The site on this Streptomycetaceae papain inhibitor posed a mixed chemical problem: a binder had to cover tyrosine, leucine and valine side chains while accommodating the aspartates and exposed backbone among them.

Target sequence: MREFRRVRRVRFAACALVAAATGITLAAGPASADIPIGQKMTGKMTYYTDKGYGACGTPIDASSQDLVAIPAAWWTTPNPNNDPLCRGVSVEVSYNGRTIRVPVRDKCPSCDRTHIDLSQAAFAKLAPLDRGVVNGITWKFVR

Starting nanobody: DVQLQASGGGSVQAGGSLRLSCVASQNIVDTFALGWYRQVPGSQRERVALIFRDNTLYAGSVEGRFTISRDNAKNSIYLQMNNLKPEDSAVYYCRAANEKEYWGQGTQVTVSS

Predicted complex (target, then binder):
């Protein structure tokens, strides 16, 4: 397959959202719900190419670096830079007999709970970029 | 099923331009990986351009000369081909894919010296 060259784009996507609560009881909800290290999940993968600062507060280049954006549902800290997901957590992704490990660096606001958004560089190690969306992957958090 | 209909091929002298069009039978432009591919006889089909979400990718041989785009309202994908070279002569196919892939029929591009 021929080499693709990417047209340079710089995108900064921001999306926020809402919560409304009426009355609350003192629930010792696990503000620090444990990340399920080693627990396999089945879902889909996509890719993105953003440059800038990821949710973990470090610079990223998703076109050239291996990294993953994790669905918003897994993030527990109001400032995502301080989230446990940003502290030595990686994802191990398997598809079609190949497995890669990539560090968590970013947050995916639009991803369902089991949908991971890989850097383009990482995705290309598992499937051709012309797939865009790949279902039937397995993945897990690892340290 | 998605049906794709490609058009806009033809003959042109080197340095010329052509615009390929591909019309889809249903709304696909928001959720599919969309692309243009080309094939010369005896060779494998090669990816020329890809658009997915807000990302575009080009084969190195066409970068800076070709532009892929889409029009959601017309369910269409385009390939603008500028500064054409004889090496660009091929049958061009449009493709759309998500869980399945769909191909248009080819449209011939012939670039003469």
């Amino acid at each position: 397959m021929r080499e693709f060259r990417r047209v340079r784009r710089v995108r900064f996507a921001a999306c926020a959202l809402v919560a409304a609560a009426t009355g609350i009881t003192l629930a010792a909800g696990p503000a620090s719900a444990d990340i399920p290290i080693g627990q396999k999940m089945t879902g889909k993968m996509t890719y993105y190419t953003d440059k800038g600062y990821g949710a973990c507060g470090t610079p990223i280049d998703a076109s050239s670096q291996d990294l993953v954006a994790i669905p918003a549902a897994w993030w527990t800290t109001p400032n995502p830079n301080n989230d446990p997901l940003c502290r030595g957590v990686s994802v191990e992704v398997s598809y079609n007999g190949r497995t890669i490990r990539v560090p968590v660096r970013d947050k995916c606001p639009s991803c369902d709970r089991t949908h991971i958004d890989l850097s383009q560089a990482a995705f290309a190690k598992l499937a051709p970029l012309d797939r865009g969306v790949v279902n039937g992957i397995t993945w897990k958090f690892v340290r | 099923d998605v049906q794709l209909q490609a058009s806009g091929g033809g003959s042109v002298q080197a340095g010329g331009s052509l615009r390929l069009s591909c019309v889809a039978s249903q709304n696909i432009v928001d959720t599919f990986a969309l692309g243009w591919y080309r094939q010369v006889p005896g060779s494998q089909r090669e990816r020329v351009a890809l658009i997915f979400r807000d990302n575009t990718l080009y084969a190195g041989s066409v970068e800076g000369r070709f532009t892929i785009s889409r029009d959601n309202a017309k369910n269409s994908i385009y390939l603008q081909m500028n500064n054409l070279k004889p090496e660009d002569s091929a049958v061009y196919y449009c493709r759309a894919a998500n869980e399945k892939e769909y191909w248009g029929q080819g449209t011939q591009v012939t670039v003469s010296s």

Every structure and change in binding described here was computed, and none was measured. Numbering runs sequentially along each chain, and residues belong to the nanobody unless identified as the target's.

## Mutant 1: D54K/E99D

In CDR2, D54 had no steady partner, while E99 in CDR3 hydrogen-bonded to target N135. With both edited, computed binding went up, and this mutant became the incumbent, the design to beat. The pose shifted, K54 formed a salt bridge with target D50, and the shorter D99 rested against target N135. Reversing the charge near an aspartate plausibly helped, though neither edit was tested alone.

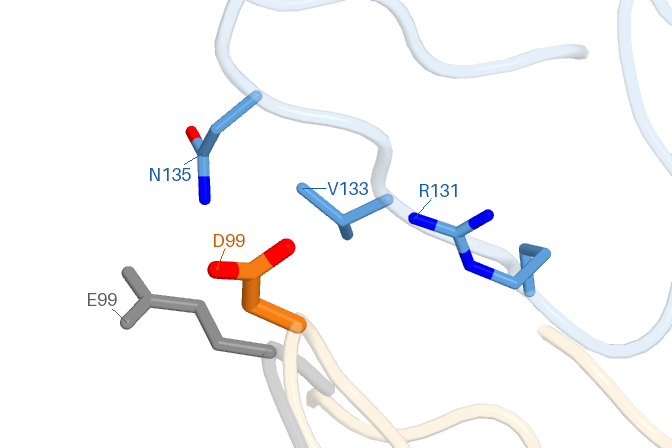
E99D beside target R131, V133 and N135, with the old side chain gray, the new one orange and target residues blue. Here and below, any dashes link polar atoms that lie close in one sampled model; a bond that most other predictions lack is treated as absent in the text.

## Mutant 2: F52Y/T56I

The CDR2 ring of F52 lay against target T46, Y47, G132 and V133, whereas T56 made no lasting contact. Predicted binding was much weaker. No reliable pose emerged, and the contacts did not explain why such modest edits cost so much.

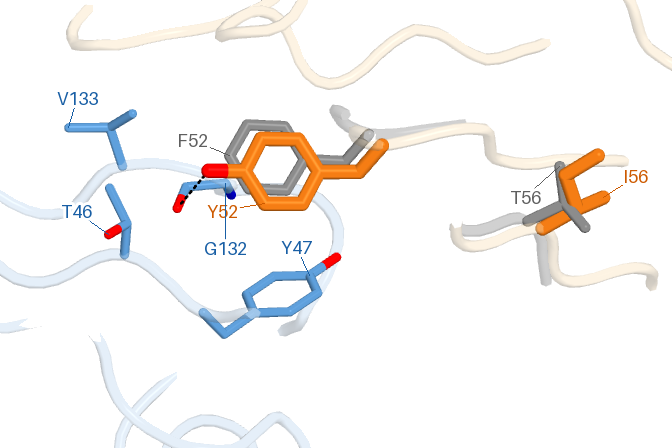
F52Y/T56I with target T46, Y47, G132 and V133.

## Mutant 3: T31S/L57F

T31 in CDR1 grazed target V133, and L57 in CDR2 leaned on target L129. The pair was predicted to be very harmful, leaving the complex poorly defined. A rigid ring may not have fitted where two leucines had met.

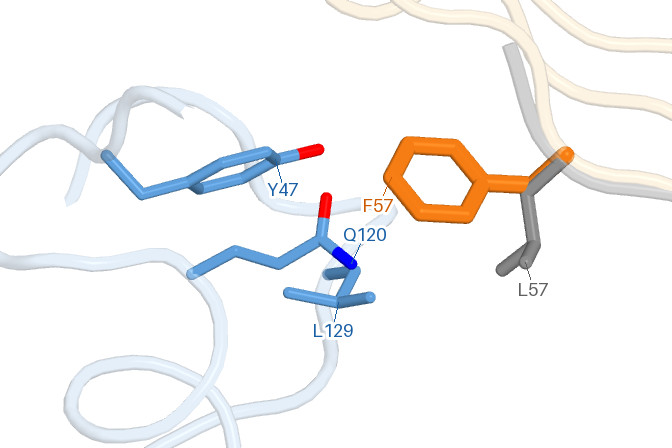
L57F laid onto the earlier pose, near target Y47, Q120 and L129.

## Mutant 4: L34M/F52Y

L34 in CDR1 had no regular contact with the target, and F52 still covered the patch around target Y47 and G132. This mutant was predicted to bind more tightly, and both edits were kept. Y52 packed against those two residues and hydrogen-bonded to the backbone of target G132, while N55 switched its hydrogen bond from target T49 to Q120. M34 stayed off the interface. The new hydroxyl looked useful, but F52Y had also appeared in mutant 2, so its effect probably depended on context.

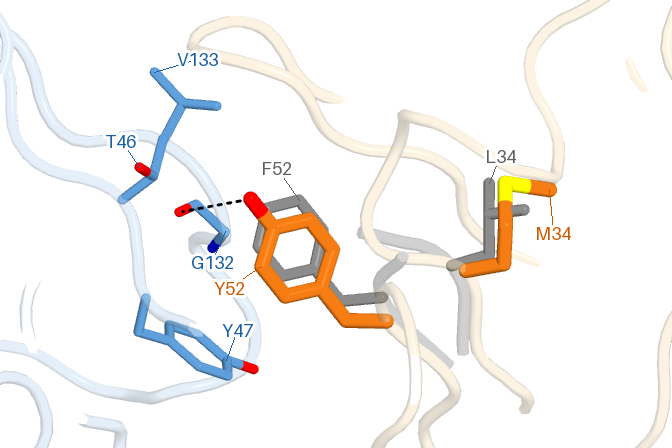
L34M/F52Y with target T46, Y47, G132 and V133.

## Mutant 5: N55G/T56I

N55 in CDR2 touched target T49 and hydrogen-bonded to target Q120; its neighbor T56 had no steady partner. Predicted binding was greatly improved, making this the incumbent. Yet G55 only brushed target T49, and I56 made no lasting contact, so new contacts did not explain the gain. Glycine can adopt backbone angles that strain other residues and may have relaxed the CDR2 turn.

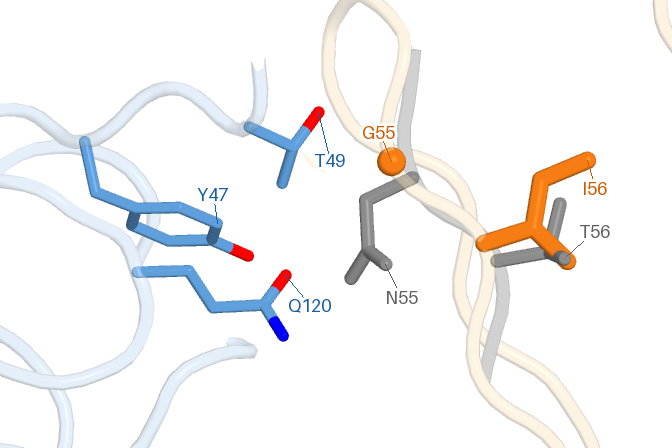
N55G/T56I with target Y47, T49 and Q120.

## Mutant 6: K54R/D99W

K54 paired with target D50, and D99 by now hydrogen-bonded to target N135. Computed binding fell sharply, with no dependable pose. Since arginine preserved the charge, the bulky tryptophan at a small polar contact was the likelier cause.

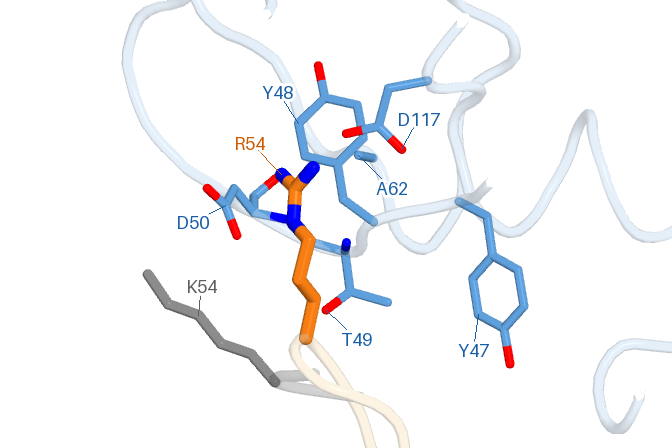
K54R on the earlier pose, near target Y48, T49 and D50.

## Mutant 7: L50N/Y52R

L50 in CDR2 sat against target L129 and D130, and Y52 against target Y47 and G132. The mutant was predicted to bind far more weakly and could not be placed with confidence. An amide and a flexible cation were probably poor substitutes for this largely nonpolar packing.

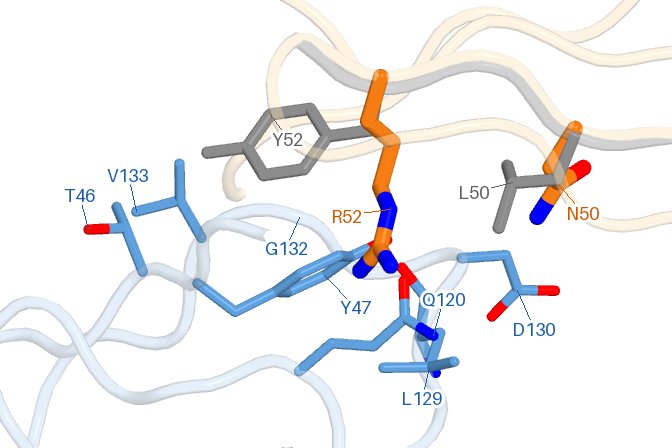
L50N/Y52R on the earlier pose, with target Y47, L129, D130 and G132.

## Mutant 8: R53M/A97E

R53 in CDR2 made a salt bridge to target D117, hydrogen-bonded to the backbone of target Y47 and lay against target Y48. A97 in CDR3 skimmed target D130 and R131. Predicted binding was severely reduced, and the pose became uncertain. Methionine could supply neither of arginine's polar interactions, and glutamate may have been repelled by target D130.

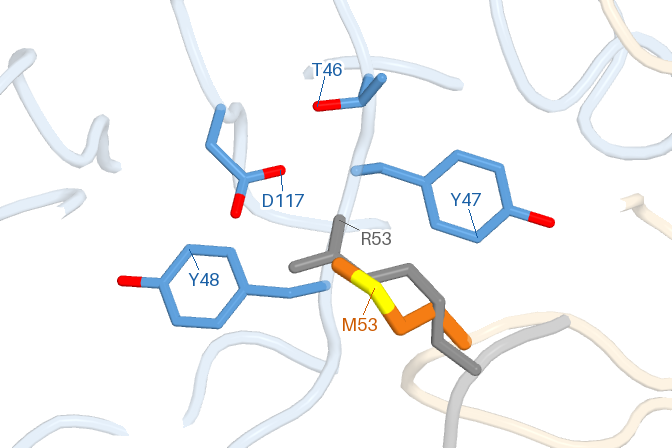
R53M on the earlier pose, with target Y47, Y48 and D117.

## Mutant 9: L50S/K54S

Serines replaced L50, which touched target L129 and D130, and K54, the partner of target D50. Computed binding dropped steeply, and no convincing complex formed. Serine was presumably too small to fill the leucine's space, and it lacked the lysine's charge.

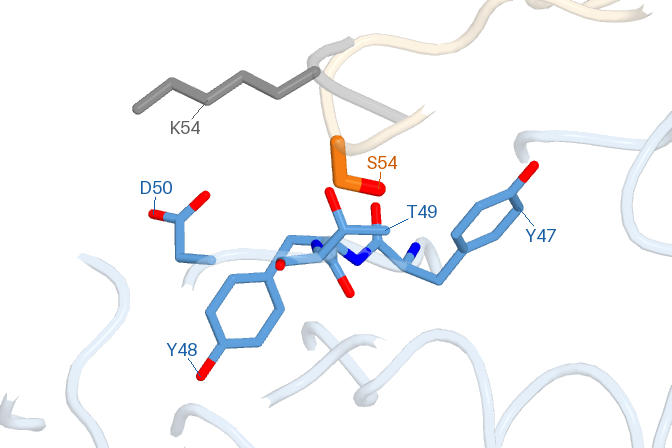
K54S on the earlier pose, near target T49 and D50.

## Mutant 10: Y52E/L57N

Y52 had covered target Y47 and G132, and L57 had met target L129. Predicted binding was far weaker, without a settled pose. Both edits put polar groups against hydrophobic surface, where shedding their water would probably bring little return.

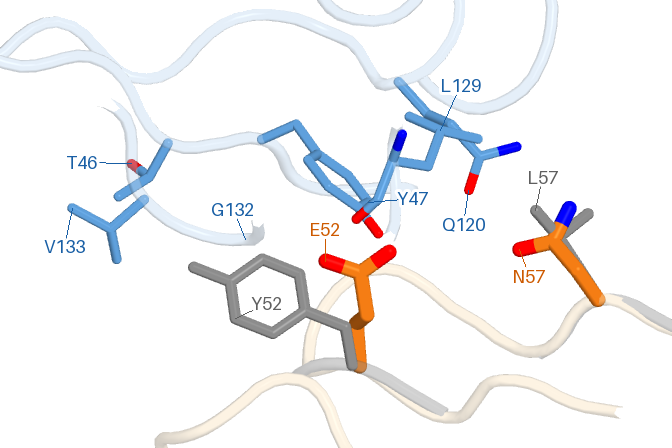
Y52E/L57N on the earlier pose, with target Y47, L129 and G132.

## Mutant 11: A33F/R95H

A33 in CDR1 lightly touched target D130, R131 and G132. R95 in CDR3 held target D130 through packing, a salt bridge and a hydrogen bond to its backbone. Together the edits were predicted to be strongly harmful. No clear pose remained, but phenylalanine may have crowded the target loop, and a short, mostly neutral histidine was unlikely to keep the salt bridge.

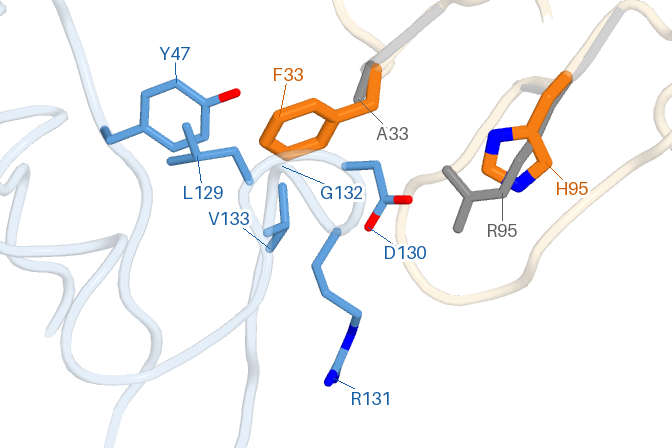
A33F/R95H on the earlier pose, with target D130, R131 and G132.

## Mutant 12: R53L/K54S

These adjacent CDR2 cations had paired with target D117 and D50, respectively. Without them, computed binding went down a long way. The pose was unreliable, plausibly because both of the loop's salt bridges had gone at once.

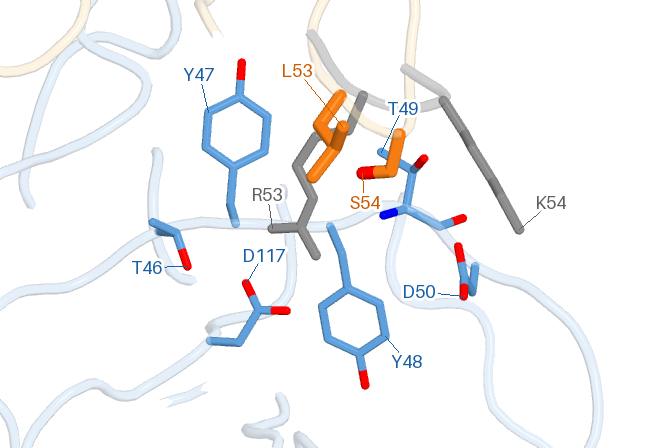
R53L/K54S on the earlier pose, with target Y47, D50 and D117.

## Mutant 13: G55T/R95E

G55 just reached target T49, while R95 gripped target D130. Much weaker binding was predicted, with no trustworthy pose. Glutamate would have set one acid against another, and branched threonine may also have strained the turn.

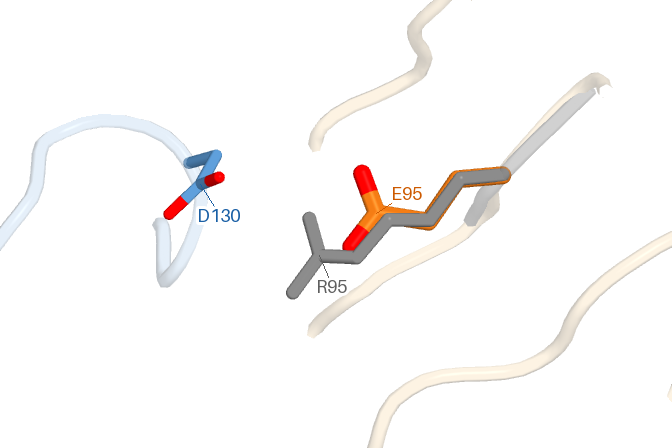
R95E on the earlier pose, beside target D130.

## Mutant 14: R53G/N98D

R53 engaged target Y47, Y48 and D117, whereas N98 in CDR3 only glanced off target V133. Predicted binding was greatly reduced, and the placement was doubtful. Deleting the well-connected arginine side chain seemed the larger loss, although the added acid could have contributed.

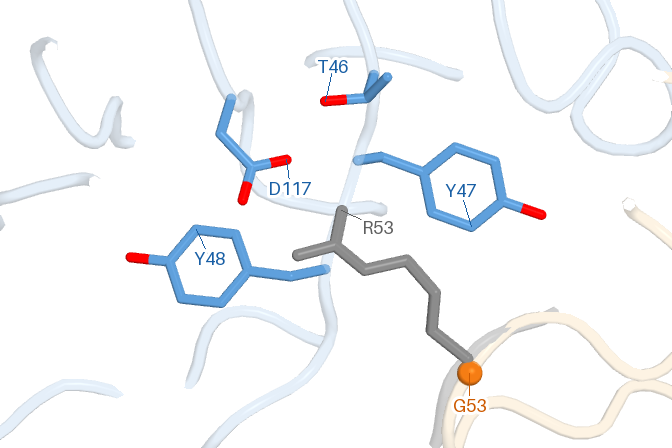
R53G on the earlier pose, with target Y47, Y48 and D117.

## Mutant 15: Y52R/R95S

Y52 and R95 hydrogen-bonded to the backbone of the same target loop, at G132 and D130. This mutant was predicted to bind much more weakly and had no well-defined pose. An arginine at 52 apparently could not make up for losing both the ring there and the arginine at 95.

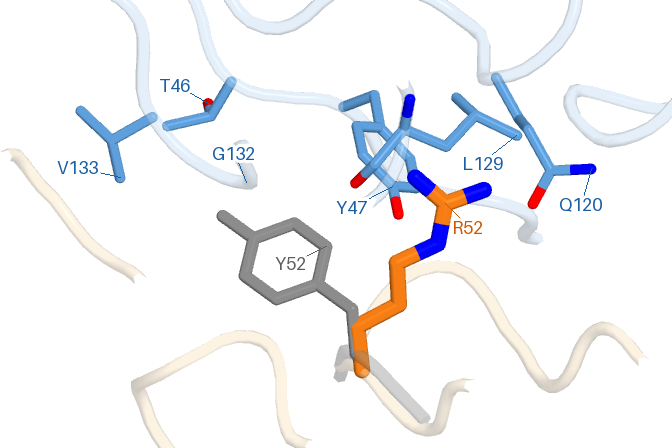
Y52R on the earlier pose, with target Y47, G132 and V133.

## Mutant 16: K54S/L57E

K54 bridged to target D50, and L57 rested on target L129. Computed binding went down markedly, leaving the geometry unresolved. Removing a salt bridge while placing a carboxylate beside a leucine probably hurt on both counts.

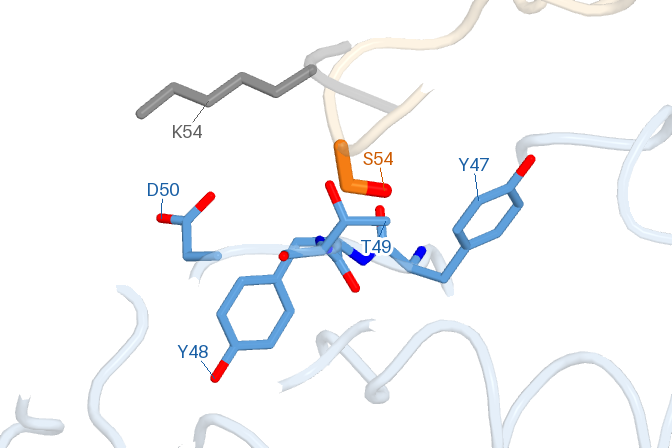
K54S on the earlier pose, near target Y48, T49 and D50.

## Mutant 17: Y52L/R95Y

Y52 packed against target Y47 and G132, and R95 countered the charge of target D130. The replacements were predicted to be highly harmful, and no credible pose resulted. Leucine lacked the ring and hydroxyl, and tyrosine the charge, suggesting that hydrophobic bulk alone was not enough.

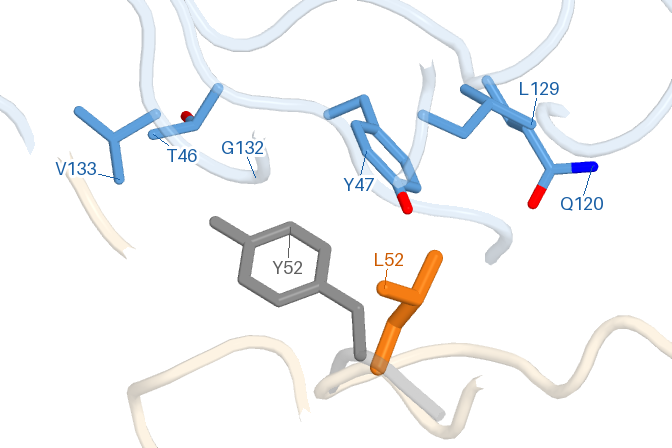
Y52L on the earlier pose, with target Y47, G132 and V133.

## What the target wanted

The best design was mutant 5, which carried L34M/F52Y/D54K/N55G/T56I/E99D. Its interface was confidently modelled, and its predicted binding was far stronger than the starting nanobody's.

Final sequence: DVQLQASGGGSVQAGGSLRLSCVASQNIVDTFAMGWYRQVPGSQRERVALIYRKGILYAGSVEGRFTISRDNAKNSIYLQMNNLKPEDSAVYYCRAANDKEYWGQGTQVTVSS

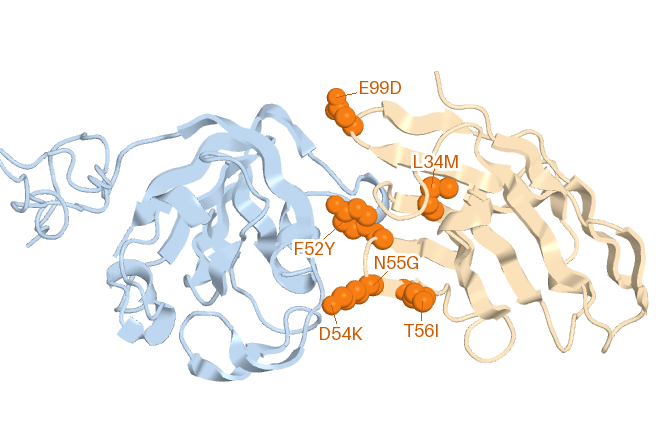
The final complex, with the target pale blue, the binder pale orange and side chains that differ from the start as orange spheres.

The predictions favored long cations facing the target's aspartates: R53 for target D117, K54 for target D50 and R95 for target D130, which also took a hydrogen bond from framework Y37. They favored an aromatic ring at 52 over target Y47 and G132, and leucines at 50 and 57 against target L129. The best design also had glycine at 55 beside I56, and a small polar D99 facing target N135.

They disfavored removing or reversing those positive charges, making the packing residues small or charged, and adding large rings at 33, 57 or 99. Because every mutant carried two edits, these preferences remained inferences at any single position. F52Y and T56I showed how much context mattered: predicted to be very harmful as an early pair, both ended up in the best design.